Edits to a minibinder against a Pararhizobium polonicum thioesterase domain-containing protein

The starting design was a 69-residue minibinder that rested two helices against its target, a thioesterase domain-containing protein from Pararhizobium polonicum. All structures and binding outcomes described here came from computation rather than experiment.

Target sequence: MKVLREEGGEVEISLRSRPELTNRKGDIHGGVLASLIDLAASRATRSLGELKGVSTVTLLTNYIAPAQGDITIRATVLKAGRSTSFVDVRICNADGDLAATGSITLRIIR

Starting binder sequence: HNPETVKVVIDRGSDATEEELAEAVLIAVAKGPDFSLEDQHRLFRALHDAVDDARARGLGRAEVTFTAN

The two are predicted to dock like this:
């Protein structure tokens, strides 16, 4: 896993597919995708400034197409208030096709 | 017994990156019991601490035995 960009409420992560992350068809497990969405949202929020931490309040995922092979995870903070961050996340396959989306609300712990 | 207990090993120890620790958590999620997001954060922090300890002691390997709540 490589973090390609992490600043200004924007995160881009590349993940190389591994057998340990996939089912028999080579699809990355939905639980792994949800974990990536949460991780990317947390890093995007933390890229805005110093925080003690974040806590996930809600995480809504949509699994649009199979995630196979190498994927890119892109997170954008839509709004960061004093105590709350709203983050949009997209996961794309190597061909650029959308595999999953996430809508995340994080509590900010200062 | 310990149905929710997993053992996670970081062979790169003192050279491990935060990204490699995050990927180790993803592998645990894929293979292991249903981890809540809070459990995954706890596992990541435990791995980070184990790697920091390995770096301080000059060890090439870090290991965590983790129990989900």
């Amino acid at each position: 896993m490589k973090v390609l960009r992490e600043e200004g409420g924007e995160v881009e992560i590349s993940l190389r597919s591994r057998p340990e992350l996939t089912n028999r068809k080579g699809d990355i497990h939905g639980g792994v995708l949800a974990s990536l969405i949460d991780l990317a949202a947390s890093r995007a929020t933390r890229s805005l400034g110093e925080l003690k931490g974040v806590s996930t309040v809600t995480l809504l995922t949509n699994y649009i197409a199979p995630a196979q092979g190498d994927i890119t995870i892109r997170a954008t903070v839509l709004k960061a208030g004093r105590s709350t961050s709203f983050v949009d996340v997209r996961i794309c396959n190597a061909d650029g096709d959308l595999a999953a989306t996430g809508s995340i609300t994080l509590r900010i712990i200062r | 017994h310990n149905p929710e207990t997993v053992k996670v090993v970081i062979d790169r120890g003192s050279d491990a990156t935060e990204e490699e620790l995050a990927e180790a958590v993803l592998i645990a999620v894929a293979k292991g019991p249903d981890f809540s997001l809070e459990d995954q954060h706890r596992l990541f922090r435990a791995l980070h601490d184990a790697v920091d300890d390995a770096r301080a002691r000059g060890l090439g390997r870090a290991e965590v035995t983790f129990t989900a709540n």

On the binder's first helix, E19 lay against target M1 and V3 and formed a salt bridge with target R43, while E23 paired with target R18 and hydrogen-bonded to the backbone of target M1. Binder L26 and V29 covered the target helix carrying G31, V32, S35 and L36, and binder I27 and K31 leaned on target E20. On the second helix, L37 met target D38, T56 and L59, and Q40 and H41 hydrogen-bonded to target S35 and D38, respectively. Each round edited the parent sequence, meaning the best design up to that point.

Round 1. Q40K, in the second helix, finished level with the parent sequence in the prediction and was not kept. The lysine gave up glutamine's hydrogen bond to target S35 and found no lasting partner. Other contacts shifted, with binder E18 gaining a salt bridge to target R43 and binder L26 leaving target V32, so gains may have offset losses.

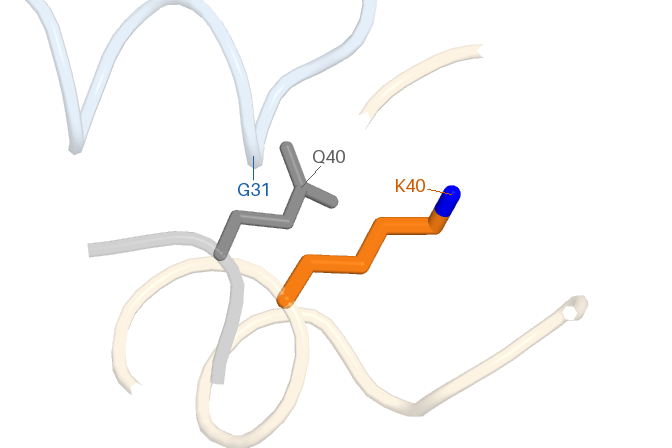
Q40K near target G31, with the old binder laid onto the new pose, the old side chain in gray, the new one in orange and target residues in blue. Throughout, dashed lines are the polar contacts of just the one model drawn; only those that persist from model to model count as bonds in the text.

Round 2. E23K and I27T, both in the first helix, came out far behind in the prediction and were discarded. The variant could not be placed reliably on the target. Lysine would bring a positive charge to where glutamate had paired with target R18, and threonine would offer target E20 less nonpolar surface than isoleucine. Either could have contributed.

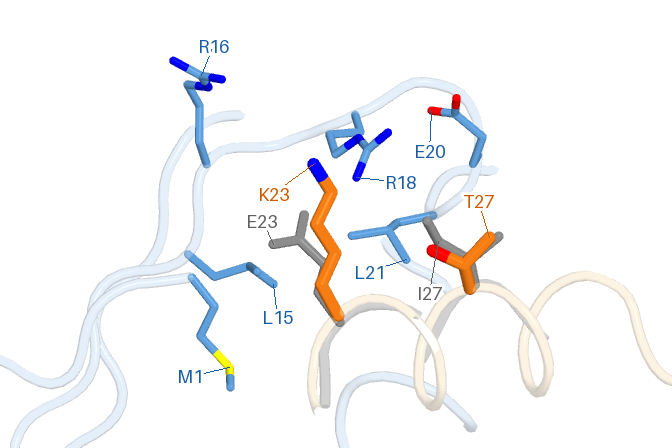
E23K and I27T laid onto the earlier pose, near target M1, L15, R16, R18, E20 and L21.

Round 3. With E18Y and I27Q in the first helix, the prediction fell far behind and the parent sequence stayed. No dependable binding arrangement emerged. Binder E18 had only grazed target R43, whereas I27 had rested on target E20. This second failure with a polar residue at position 27 suggested a need for hydrophobic surface there, although neither round tested it alone.

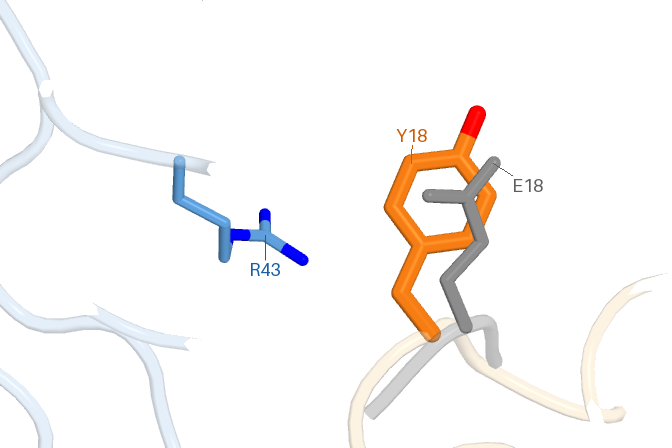
E18Y laid onto the earlier pose, near target R43.

Round 4. L37A, in the second helix, came out far ahead in the prediction and became the parent sequence. Leucine had lain against target D38, T56 and L59, whereas alanine sat on target G30. Binder Q40 now lay against target G31 and hydrogen-bonded to its backbone, and binder E18 formed a salt bridge with target R43, while binder L26 and V29 lost some packing. Glycines leave the backbone exposed, and the smaller side chain probably let the helix settle closer to them.

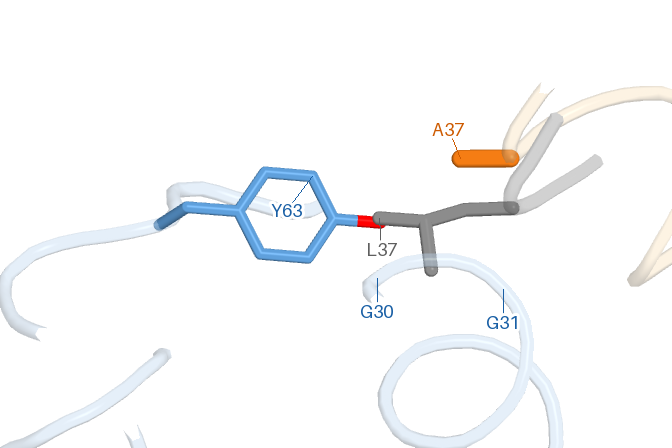
L37A near target G30, G31 and Y63, with the old binder laid onto the new pose.

Round 5. A22I in the first helix and D52A in the second moved the design ahead in the prediction, and both were carried forward. Alanine 22 had scarcely reached target M1 and L39, but the larger isoleucine packed against these hydrophobic side chains. Position 52 had no persistent target contact before or after. Better packing at position 22 was a plausible cause, though the edits were never separated.

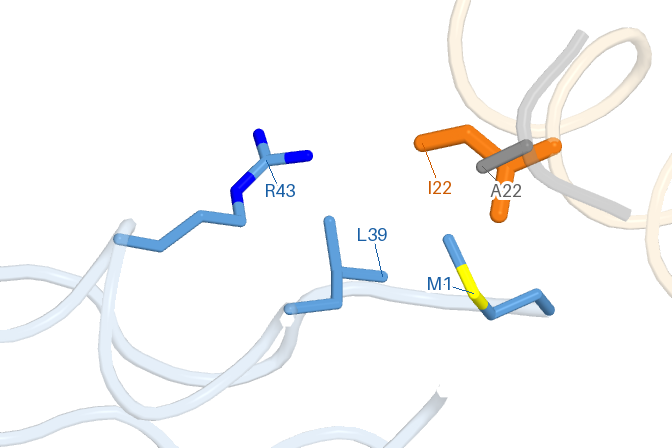
A22I near target M1, L39 and R43.

Round 6. K31R in the first helix and F44Y in the second came out behind in the prediction and were dropped. Arginine kept the positive charge but only brushed target E20, on which lysine had rested. Tyrosine lay on target S35 as phenylalanine had, with no hydrogen bond seen for its added hydroxyl. The looser contact or an unsatisfied polar group might have been responsible.

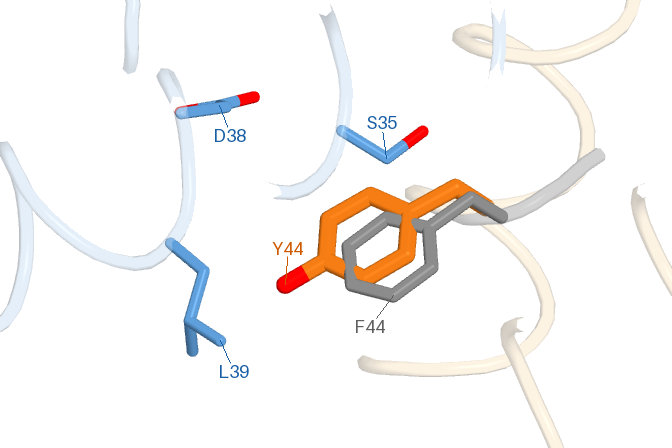
F44Y near target S35, D38 and L39.

Round 7. L26D, in the first helix, left the design far behind in the prediction and was rejected. Leucine had packed against target L36, and with aspartate the model found no convincing placement for the binder. Burying a charge is costly, so this lone edit suggested that the pocket needed a well-fitting hydrophobic side chain.

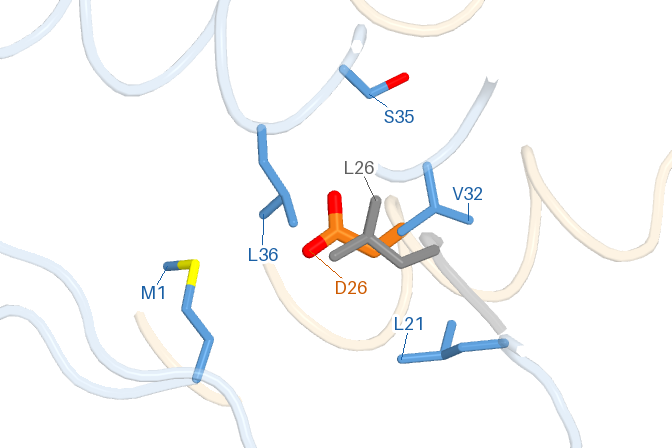
L26D near target M1, L21, V32, S35 and L36.

Round 8. The first-helix pair E23Q and L26Y landed far behind in the prediction and was not retained. The binder's position on the target was again uncertain. Glutamine could not preserve the salt bridge to target R18, and tyrosine would put a larger ring with a polar tip where leucine had met target L36. Their separate effects were unresolved.

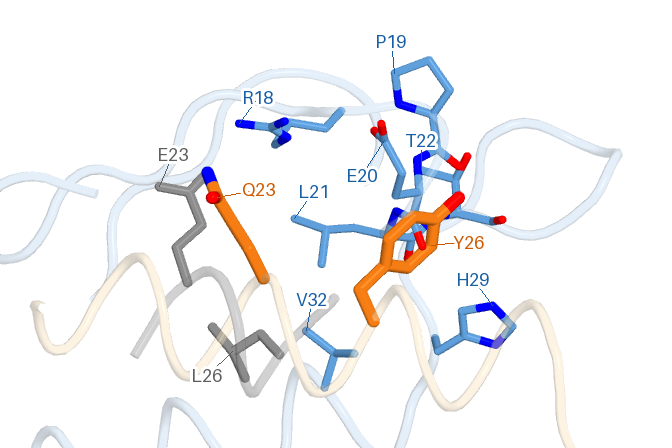
L26Y and E23Q laid onto the earlier pose, near target R18, P19, E20, L21, T22, H29 and V32.

Round 9. G32Y, in the loop after the first helix, came out ahead in the prediction and joined the parent sequence. Neither glycine nor tyrosine held a contact with the target, and neighbouring binder K31 stopped packing on target E20. The contacts did not explain the gain.

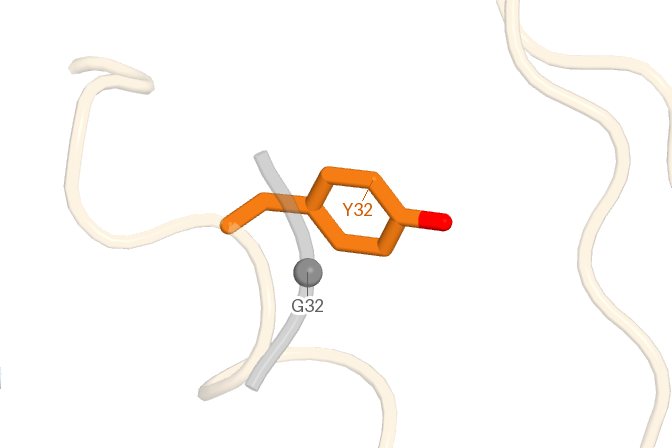
G32Y, with no target residue close enough to be drawn.

Round 10. For A30R in the first helix with H48Y in the second, the prediction was far behind, and neither was kept. Alanine 30 had sat on target L21. Arginine retained that contact, packed against and hydrogen-bonded to target H29, and bonded to the backbone of target T22. Tyrosine 48 lay on target L39, which histidine had only skimmed. However, binder I27, A37 and H41 lost their packing on target R18, G30 and S35, respectively, suggesting that the added bulk disturbed the seating of both helices.

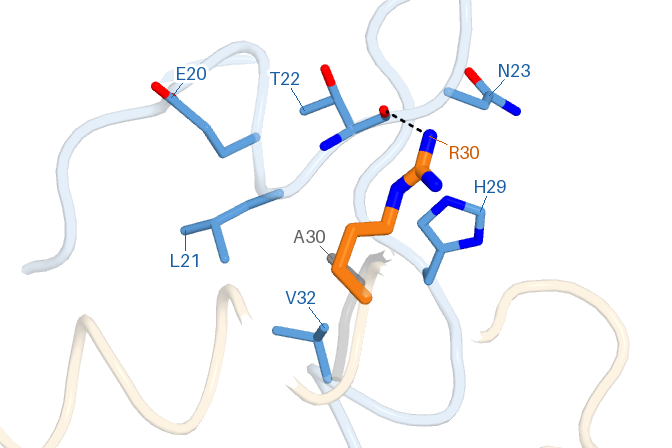
A30R near target E20, L21, T22, N23, H29 and V32.

Round 11. L26W in the first helix and Q40M in the second also came out far behind in the prediction and were set aside. Tryptophan reached beyond leucine's partner, target L36, to target M1, L15, V32 and L39. Methionine lay on target H29 and G31 but could not make glutamine's hydrogen bond to the target G31 backbone. Crowding at position 26, the missing bond, or both may have outweighed the wider packing.

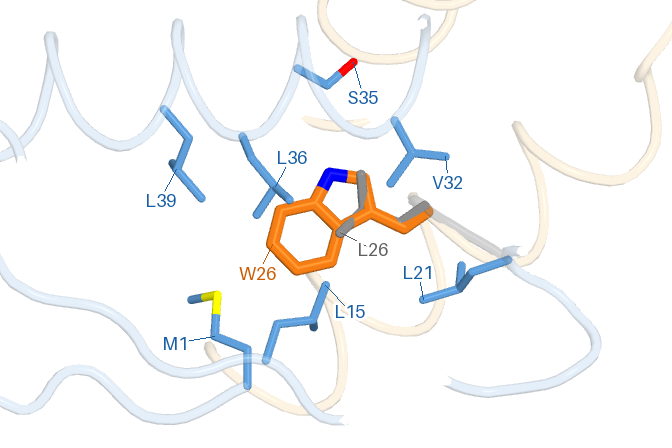
L26W near target M1, L15, L21, V32, S35, L36 and L39.

Round 12. A37W put the design behind in the prediction, so alanine remained. Tryptophan kept the contact with target G30 and extended to target G31 and Y63. Since alanine had now outperformed both leucine and tryptophan, this second-helix position appeared to reward close approach more than added surface.

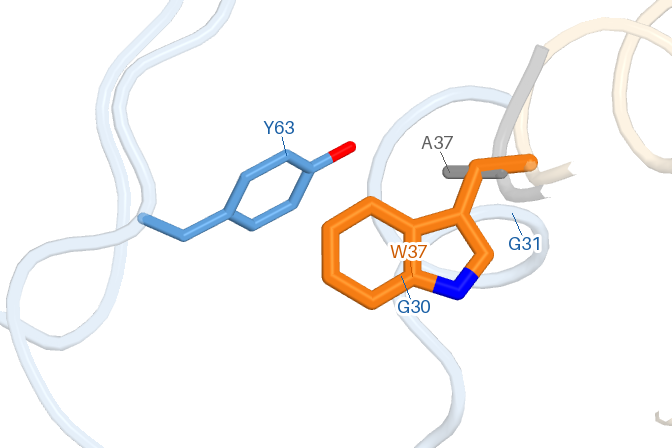
A37W near target G30, G31 and Y63.

Round 13. V29I, in the first helix, made no clear difference to the prediction and was not adopted. Valine had no stable target contact in the parent sequence, while the slightly longer isoleucine reached target V32. This extra hydrophobic contact was accommodated without evident benefit.

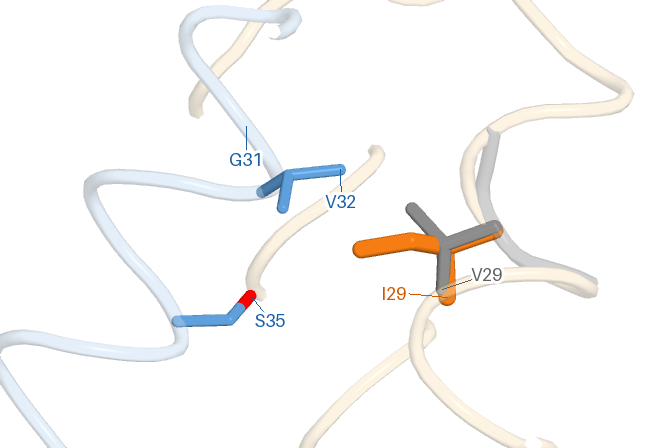
V29I near target G31, V32 and S35.

Round 14. The prediction for E19M, in the first helix, roughly matched that of the parent sequence, which was retained. Glutamate had lain against target M1, and methionine touched both target M1 and V3. The charge therefore seemed dispensable, consistent with binder E18 now supplying the salt bridge to target R43.

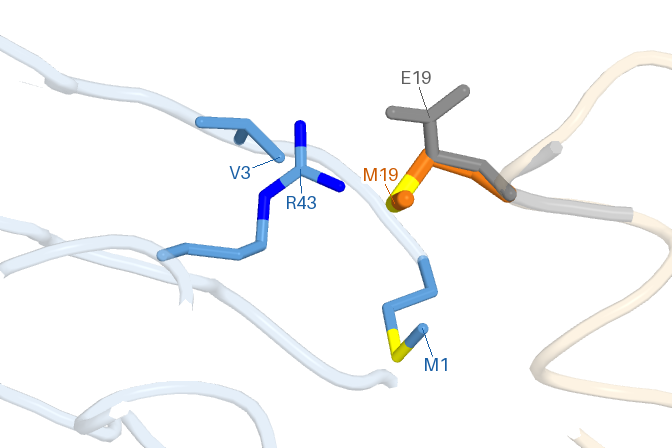
E19M near target M1, V3 and R43.

Round 15. E23L came out about even in the prediction and was not carried forward. Leucine packed against target R18, giving up the salt bridge to that residue and the hydrogen bond to the target M1 backbone. Nonpolar contact with the arginine may have compensated. Glutamate was thus not essential to the prediction, and its loss alone was unlikely to explain rounds 2 and 8.

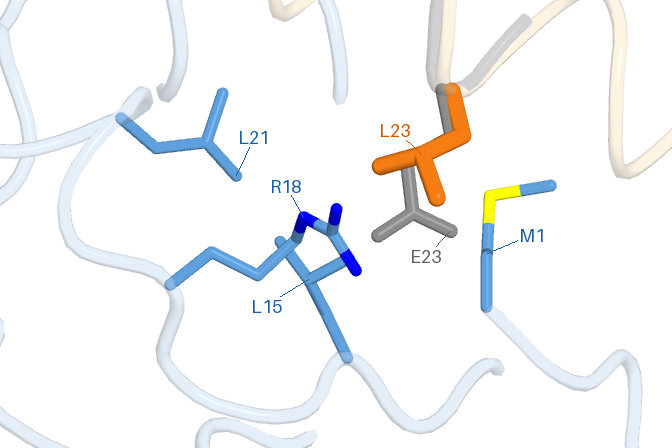
E23L near target M1, L15, R18 and L21.

Round 16. D11E, in the binder's first strand, left the prediction essentially unchanged, and the parent sequence stood. The edit lengthened an acidic side chain that had no lasting target contact in either form.

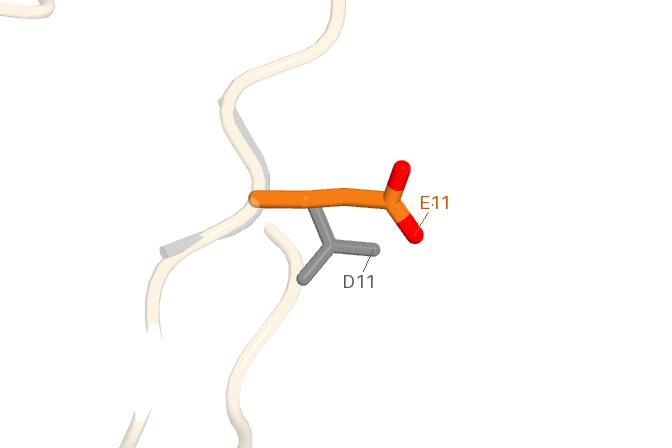
D11E, with no target residue close enough to be drawn.

Round 17. G13D, in a binder loop, came out neither ahead nor behind in the prediction and was not kept. Neither residue engaged the target. Binder L26 regained contact with target V32, to no apparent advantage.

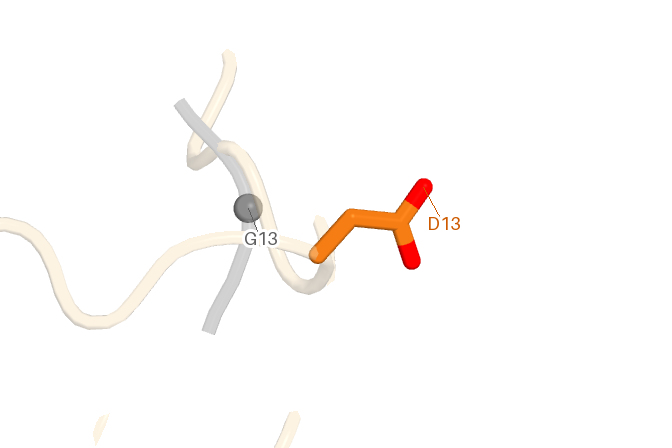
G13D with the old binder laid onto the new pose and no target residue close enough to be drawn.

The best design was the parent sequence established in round 9, carrying A22I, G32Y, L37A and D52A. It came out far ahead of the start in the prediction, with a confidently modelled interface.

Final binder sequence: HNPETVKVVIDRGSDATEEELIEAVLIAVAKYPDFSAEDQHRLFRALHDAVADARARGLGRAEVTFTAN

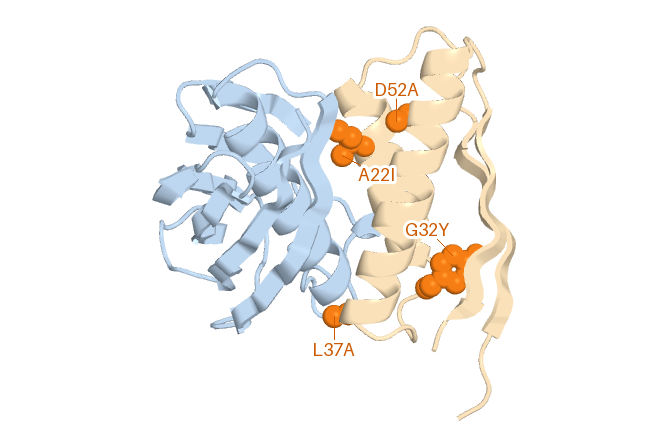
The final complex, with the target in pale blue, the binder in pale orange and side chains that differ from the start as orange spheres.

For this target, the predictions favored a first helix with medium-sized hydrophobic side chains: I22 against target M1 and L39, L26 against target L36, and I27 against target R18, E20 and L21, with the small A30 also on target L21. Of these, only position 26 was edited alone. Binder E18 and E23 paired with target R43 and R18, although leucine served about as well at position 23.

On the second helix, the clearest predicted preference was for a small residue at position 37, facing target G30. Nearby, binder Q40 hydrogen-bonded to the target G31 backbone, H41 bonded to target D38 while lying on target A34, S35 and L59, and F44 covered target S35. The predictions disfavored aspartate at position 26 and bulk at position 37. With less certainty, because the edits came in pairs, they also disfavored aromatic rings at 26, polar residues at 27 and arginine at 30. Overall, they favored side chains sized to let both helices sit close, and larger ones that touched more of the target often fared worse.